# Reading a helical binding site on a Selenomonas HEPN domain

A glutamate sat in the middle of our site, on a helical surface that ran from an acidic stretch at one end to an arginine and a lysine at the other. The target was a HEPN domain-containing protein from Selenomonas sp., and the binder had 65 residues. Every structure and every verdict on binding came from computation, not measurement.

Target sequence: MSGDETLLDIAKRNFVTAETMMKLVEADDGYLNVVGYHAEQAIELAIKHYLETHGIKYPMTHDISQLTARIPDEAMEPFEDIENSAANITNMEAKTRYIKNYRLSRRIVEKALHQAEGIIKWLANESAGDKDK

Starting binder: SEMTEEDKKEMKEEYIPVVEKQAKKYGLDFDIEYLKSLEPGSPEFIKKFKAMRKQIRQAIRRAAQ

The two are predicted to dock like this:
Amino acid sequence: MSGDETLLDIAKRNFVTAETMMKLVEADDGYLNVVGYHAEQAIELAIKHYLETHGIKYPMTHDISQLTARIPDEAMEPFEDIENSAANITNMEAKTRYIKNYRLSRRIVEKALHQAEGIIKWLANESAGDKDK
Amino acid sequence: SEMTEEDKKEMKEEYIPVVEKQAKKYGLDFDIEYLKSLEPGSPEFIKKFKAMRKQIRQAIRRAAQ
């Protein structure tokens, strides 16, 4: 597994981390920022995995809208919800590491978790379908 | 089956304003008032919103070249 690691594998670890840290939020809402940070990483890496496996070059950026803009228009359907949220998702990486007293809302963090889970599952199923053919 | 009230609120309060901001950033002339006049999740709304998102993606790609 580690010898043939993919960006999707790394995305999955970030998603599991975010999902696990969500359990800590009731006791300490500072974990909303931790969950959001890892949810952004999961989404970013999932998008980069898609682009890489389809031979599409992409910039070295955390800006989600820059990455989704590289997805062909005919392939956008699974990414449209993420594209709508791109500014919120990008801020989960940009604003959560150093800004004291900043808190992501629970609503946008929970949404990002669902978006990360959804795109990771979609990508895993796409890869499985390719093998069958 | 259709957009929830929460989805409609999110569209009006978050996504349309982001599209409007991106249109300004990339010099795209969208009829935002017409878009706001449509019922969120209606077929015409979806068609218009997706078209605007497509033009934004194209503008982002052009700016990156």

That glutamate was the target's Glu83. The binder's third helix faced it, along with Ala69, Asp73 and Glu80, while its first helix faced Asn84, Arg107 and Lys111. Below, residues numbered 61 or lower belong to the binder, and higher ones to the target.

## Around the target's Asp73 and Glu83

We began with p.Lys54Arg and p.Arg61Gly, whose predicted consequence for complex formation was a large loss. Arg54 rested against Asp73 as the lysine had. Arg61 had lain on Ala69, hydrogen-bonded to its backbone and formed a salt bridge with Asp73, whereas glycine hardly reached Ala69. The Arg53 bridge to Glu83 also went. Glycine, a poor helix former with no side chain, was the likelier culprit.

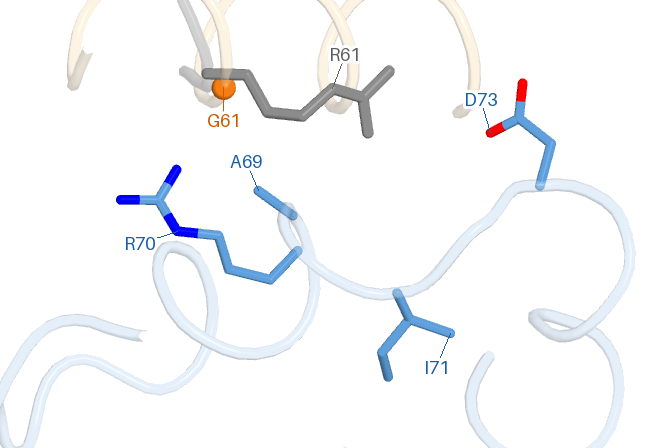
Swap p.Arg61Gly near Ala69 and Asp73, with the old side chain gray, the new one orange and target residues blue. Dashes in these pictures mark polar contacts in a single prediction; the text goes by what most predictions agree on, which may be fewer bonds.

Predicted affinity following p.Arg57Lys and p.Arg61His turned out far lower. Arg57 had lain against Ala69, Met76 and Glu83 while bridging both Asp73 and Glu83. This candidate had no reliable pose, but lysine may have struggled to span two carboxylates as arginine's broad guanidinium group could, and histidine was shorter and mostly uncharged.

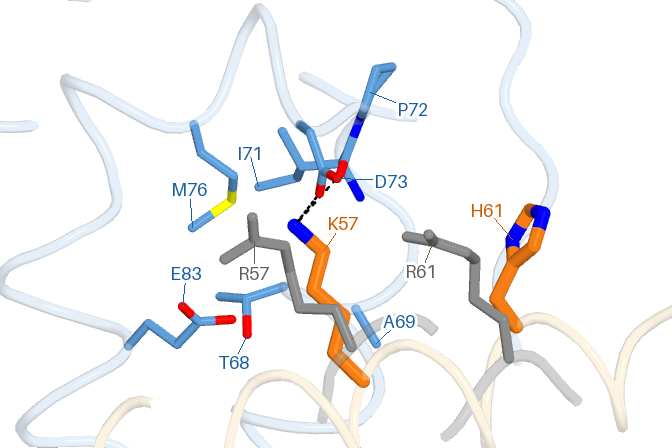
Swaps p.Arg57Lys and p.Arg61His near the target's Ala69, Asp73 and Glu83.

With p.Tyr15Phe and p.Arg53Tyr, modelled affinity fell far below the running best. Phe15 still touched Asn84, but lacked the hydroxyl that had hydrogen-bonded to Ser85 and Lys111. Tyr53 still touched Glu83, but without a salt bridge. Either missing polar interaction could have mattered.

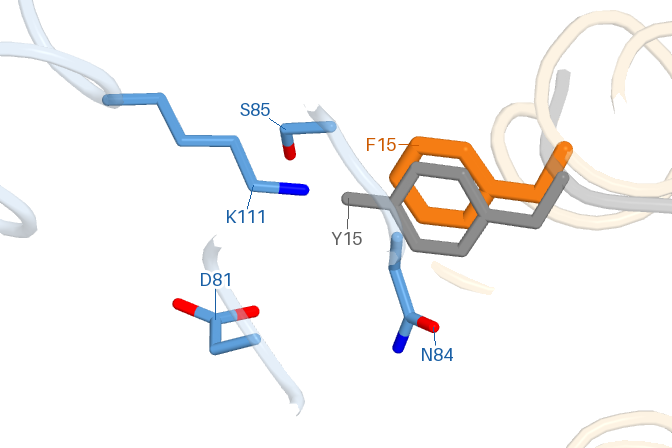
Swap p.Tyr15Phe near the target's Asn84, Ser85 and Lys111.

For p.Tyr26Phe with p.Lys50Arg, the computed consequence was a gain. Tyr26 had only grazed Gln66, and Phe26 made no lasting target contact. Arg50 kept the salt bridge to Glu80 and added packing against it, although Arg61 lost its bridge to Asp73. Neither swap could claim sole credit, and both went into the running best.

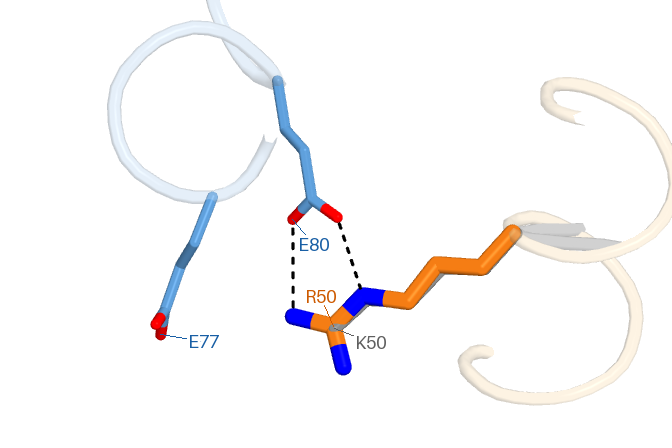
Swap p.Lys50Arg beside the target's Glu77 and Glu80.

Expected affinity after p.Arg50Gly and p.Arg57Tyr was much lower. The complex could not be placed with confidence. Removing two positive charges that had paired with Glu80, Asp73 and Glu83 offered a plausible reason.

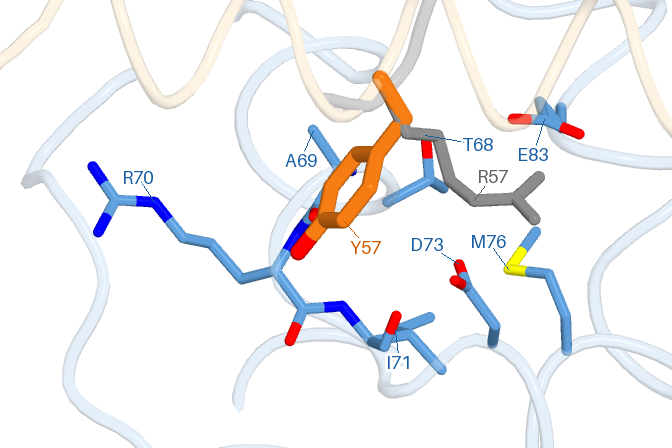
Swap p.Arg57Tyr, laid onto the earlier design's pose, near the target's Ala69, Asp73 and Glu83.

The candidate carrying p.Arg50Lys and p.Arg57Asn dropped sharply in predicted affinity relative to the running best. Its pose was also uncertain. Lysine had bridged Glu80 in the starting binder, so suspicion fell on Asn57, neutral and probably too short to reach both Asp73 and Glu83.

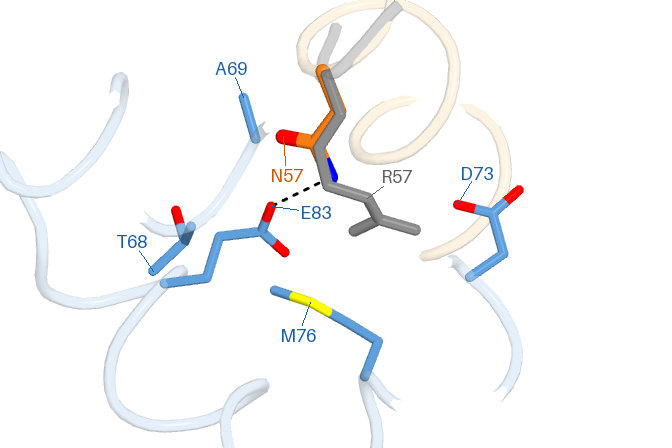
Swap p.Arg57Asn near the target's Asp73, Met76 and Glu83.

## The two ends of the site

Combining p.Glu10Asp and p.Ile60Gln meant a large predicted loss in complex formation. Glu10 had bridged Arg107 and Lys111, while Ile60 had nestled against Ser65, Gln66 and Ala69. No dependable pose emerged. Aspartate's shorter reach, glutamine's polar tip, or both might have been responsible.

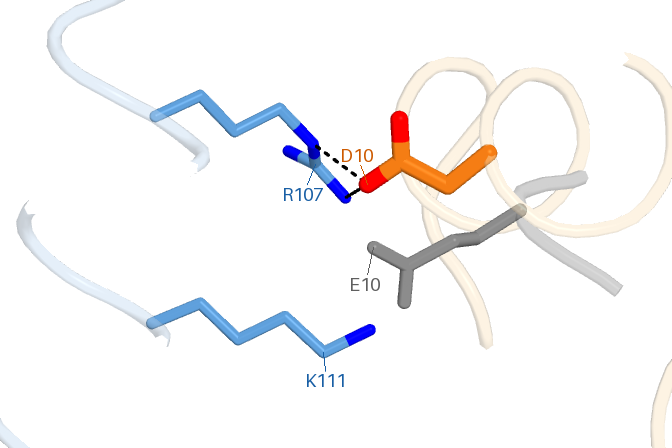
Swap p.Glu10Asp beside the target's Arg107 and Lys111.

Modelled affinity following p.Lys54Ala and p.Arg61Asn came out higher. Lys54 had by then been bridging Asp73, which alanine merely brushed. Asn61 preserved the arginine's packing on Ala69 and its hydrogen bond to that backbone, suggesting that a small amide could do this job without a charge. The contacts did not explain the gain itself. Both swaps joined the running best.

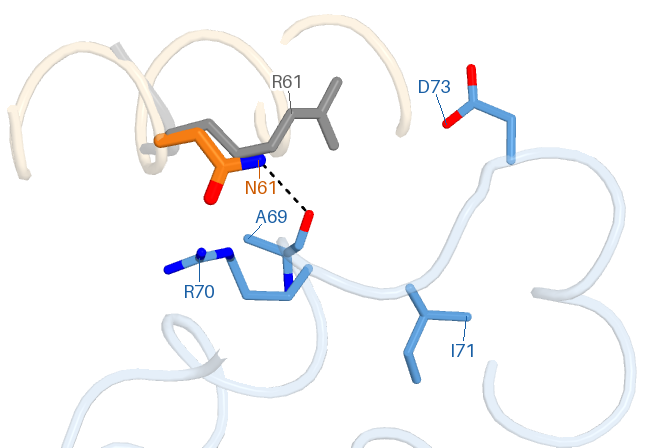
Swap p.Arg61Asn near the target's Ala69, Arg70 and Asp73.

With p.Arg50Val and p.Ala54Tyr, computed affinity decreased greatly against the running best. The binder found no convincing placement. Valine could not replace the salt bridge to Glu80, and a bulky tyrosine may have crowded Asp73.

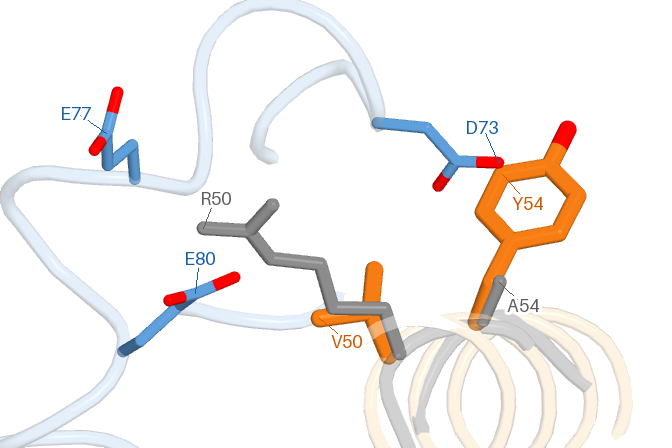
Swaps p.Arg50Val and p.Ala54Tyr, laid onto the earlier design's pose, near the target's Asp73, Glu77 and Glu80.

The predicted consequence of p.Glu10Ser was a large loss. The pose was unresolved, but here a single swap accounted for the outcome. Short, neutral serine could not form salt bridges with Arg107 and Lys111, which suggested that this charge pairing anchored the binder's first helix.

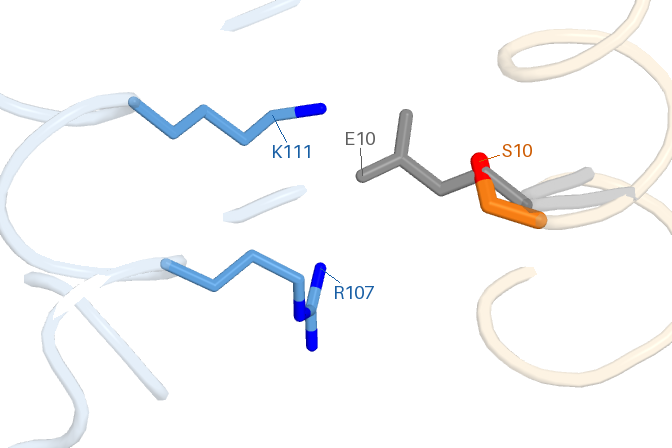
Swap p.Glu10Ser, laid onto the earlier design's pose, beside the target's Arg107 and Lys111.

## Across the middle of the site

After p.Arg53Glu and p.Asn61Ala, expected affinity proved far lower. No trustworthy pose was obtained. Glu53 would have faced Glu83 with a like charge where arginine had formed a salt bridge, and Ala61 had no side-chain donor for the Ala69 backbone.

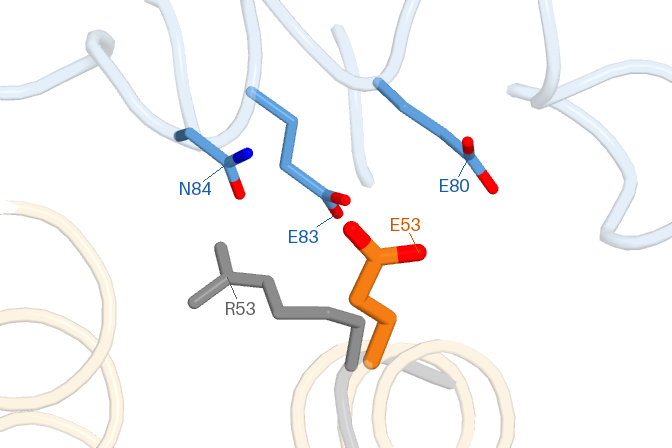
Swap p.Arg53Glu, laid onto the earlier design's pose, near the target's Glu80, Glu83 and Asn84.

A candidate with p.Tyr15Leu and p.Arg57Leu landed well below the running best in modelled affinity, by a large margin. Its placement was unreliable. Leucine could offer packing at either position, but neither Tyr15's hydrogen bond to Lys111 nor Arg57's bridges to Asp73 and Glu83.

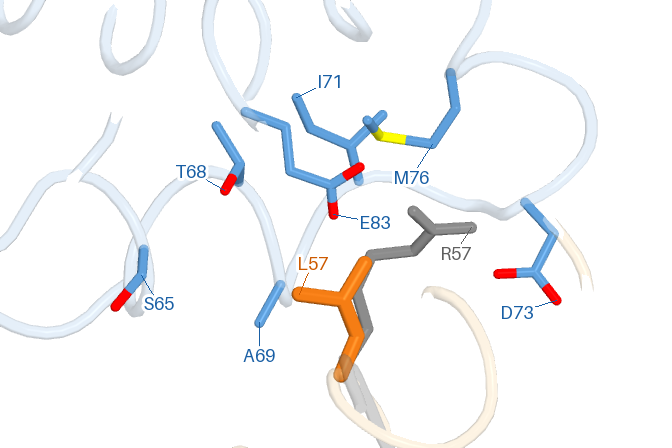
Swap p.Arg57Leu, laid onto the earlier design's pose, near the target's Asp73, Met76 and Glu83.

Pairing p.Arg50His with p.Arg57Lys brought a large computed loss in complex formation. Again the pose was in doubt. Mostly neutral histidine seemed a weak partner for Glu80, and Lys57 had now failed in two different pairings, hinting that charge alone was insufficient between Asp73 and Glu83.

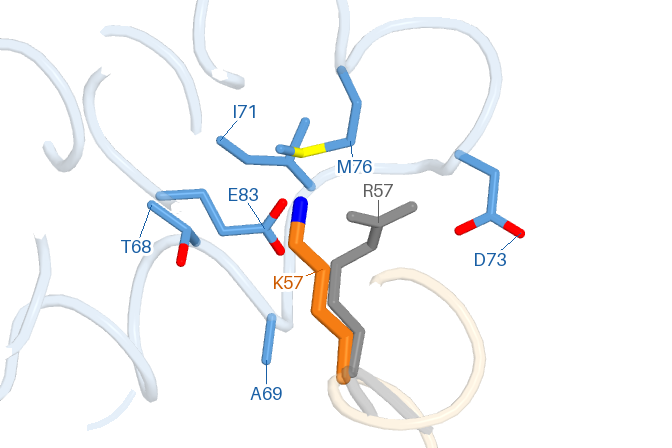
Swap p.Arg57Lys, laid onto the earlier design's pose, near the target's Ala69, Asp73 and Glu83.

Predicted affinity following p.Phe49Tyr turned out higher. Phenylalanine had simply rested on Asn84; tyrosine kept that contact and added a hydrogen bond. Giving the target's amide a polar partner apparently outweighed two losses, Arg50's packing on Glu80 and Arg53's salt bridge to Glu83. This candidate became the running best.

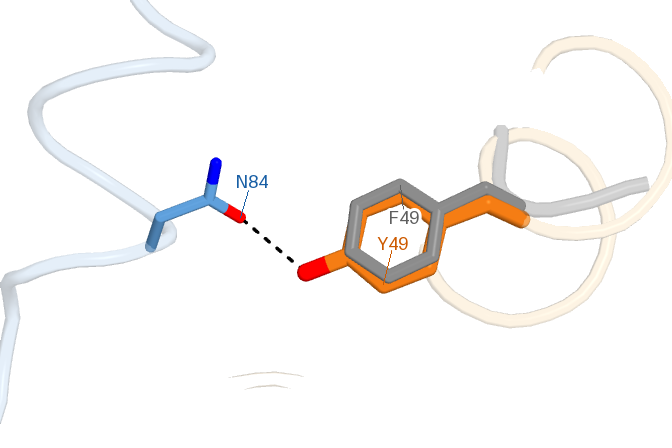
Swap p.Phe49Tyr beside the target's Asn84.

## From the target's basic pair to its acidic stretch

With p.Glu10Ile and p.Met11Pro, expected affinity decreased steeply relative to the running best. Glu10's two salt bridges vanished, as did Met11's faint contact with Asn84, and neither replacement held on to the target. The binder shifted, separating Glu14 from Arg107 and Tyr15 from Asn84 and Lys111. The lost charge fitted the serine result, and proline may also have distorted the helix.

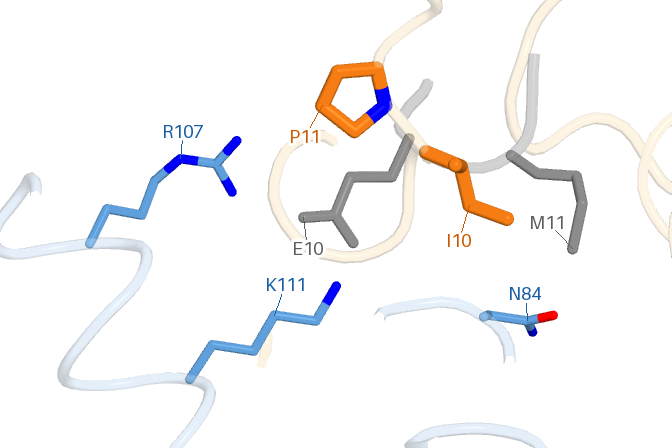
Swaps p.Glu10Ile and p.Met11Pro near the target's Asn84, Arg107 and Lys111.

For p.Arg50Lys, the modelled consequence was essentially no difference. Lysine kept the salt bridge to Glu80, and Ile60 picked up contact with Ser65. Either long cation appeared to serve, which pointed further toward Asn57 as the problem in the earlier pairing. The running best retained arginine.

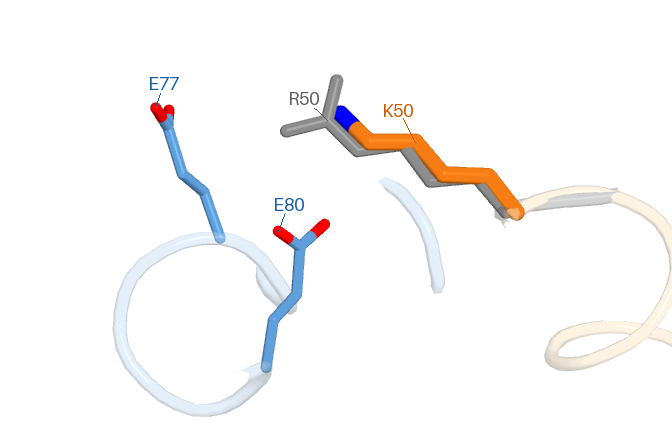
Swap p.Arg50Lys beside the target's Glu77 and Glu80.

Computed affinity after p.Tyr15Phe and p.Arg57Leu came out far lower. There was no credible pose to inspect. Keeping a ring at position 15 did not rescue the pairing with Leu57, perhaps because the hydrogen bond to Lys111 and the bridges to Asp73 and Glu83 were still unavailable.

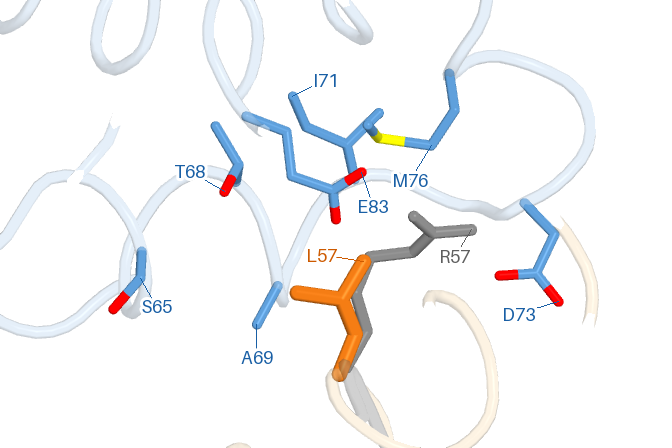
Swap p.Arg57Leu, laid onto the earlier design's pose, near the target's Ala69, Asp73 and Glu83.

## The whole interface

The best design overall carried p.Tyr26Phe, p.Phe49Tyr, p.Lys50Arg, p.Lys54Ala and p.Arg61Asn. It was predicted to bind far better than the start, with a confidently modelled interface.

Final binder: SEMTEEDKKEMKEEYIPVVEKQAKKFGLDFDIEYLKSLEPGSPEFIKKYRAMRAQIRQAINRAAQ

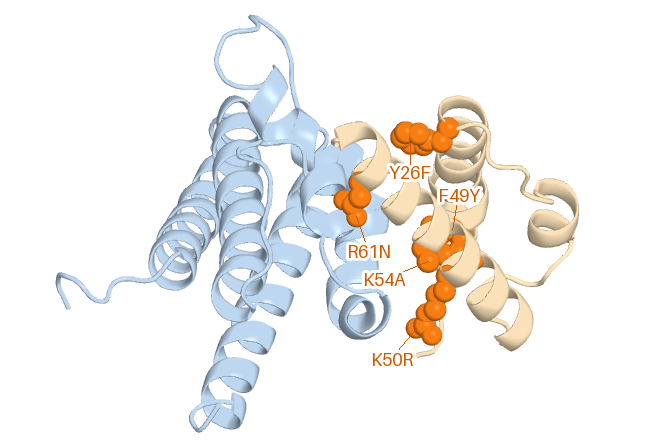
The whole final complex, with the target pale blue, the binder pale orange and side chains that differ from the start as orange spheres.

At the target's basic end, the predictions favored glutamate at binder position 10, bridging Arg107 and Lys111, with Glu14 also pairing with Arg107. In the middle, they favored tyrosines against Asn84: Tyr49 hydrogen-bonded to it, and Tyr15 to Lys111.

Along the acidic stretch, they favored arginine or lysine at 50 for Glu80, and arginine at 57 between Asp73 and Glu83. Every candidate replacing Arg57 fared far worse, though each carried a second swap. Arg53 ended up packed on Glu83 and hydrogen-bonded to Asn84, while alanine sufficed at 54. Beside Ala69, the preferred design had hydrophobic Ile60 and a hydrogen-bond donor at 61, where asparagine engaged that backbone and Arg70.

The predictions argued most directly against removing the charge at 10. On evidence from paired swaps, they also disfavored proline at 11, losing the hydroxyl at 15, neutral residues at 50, an acid at 53, and glycine or alanine at 61.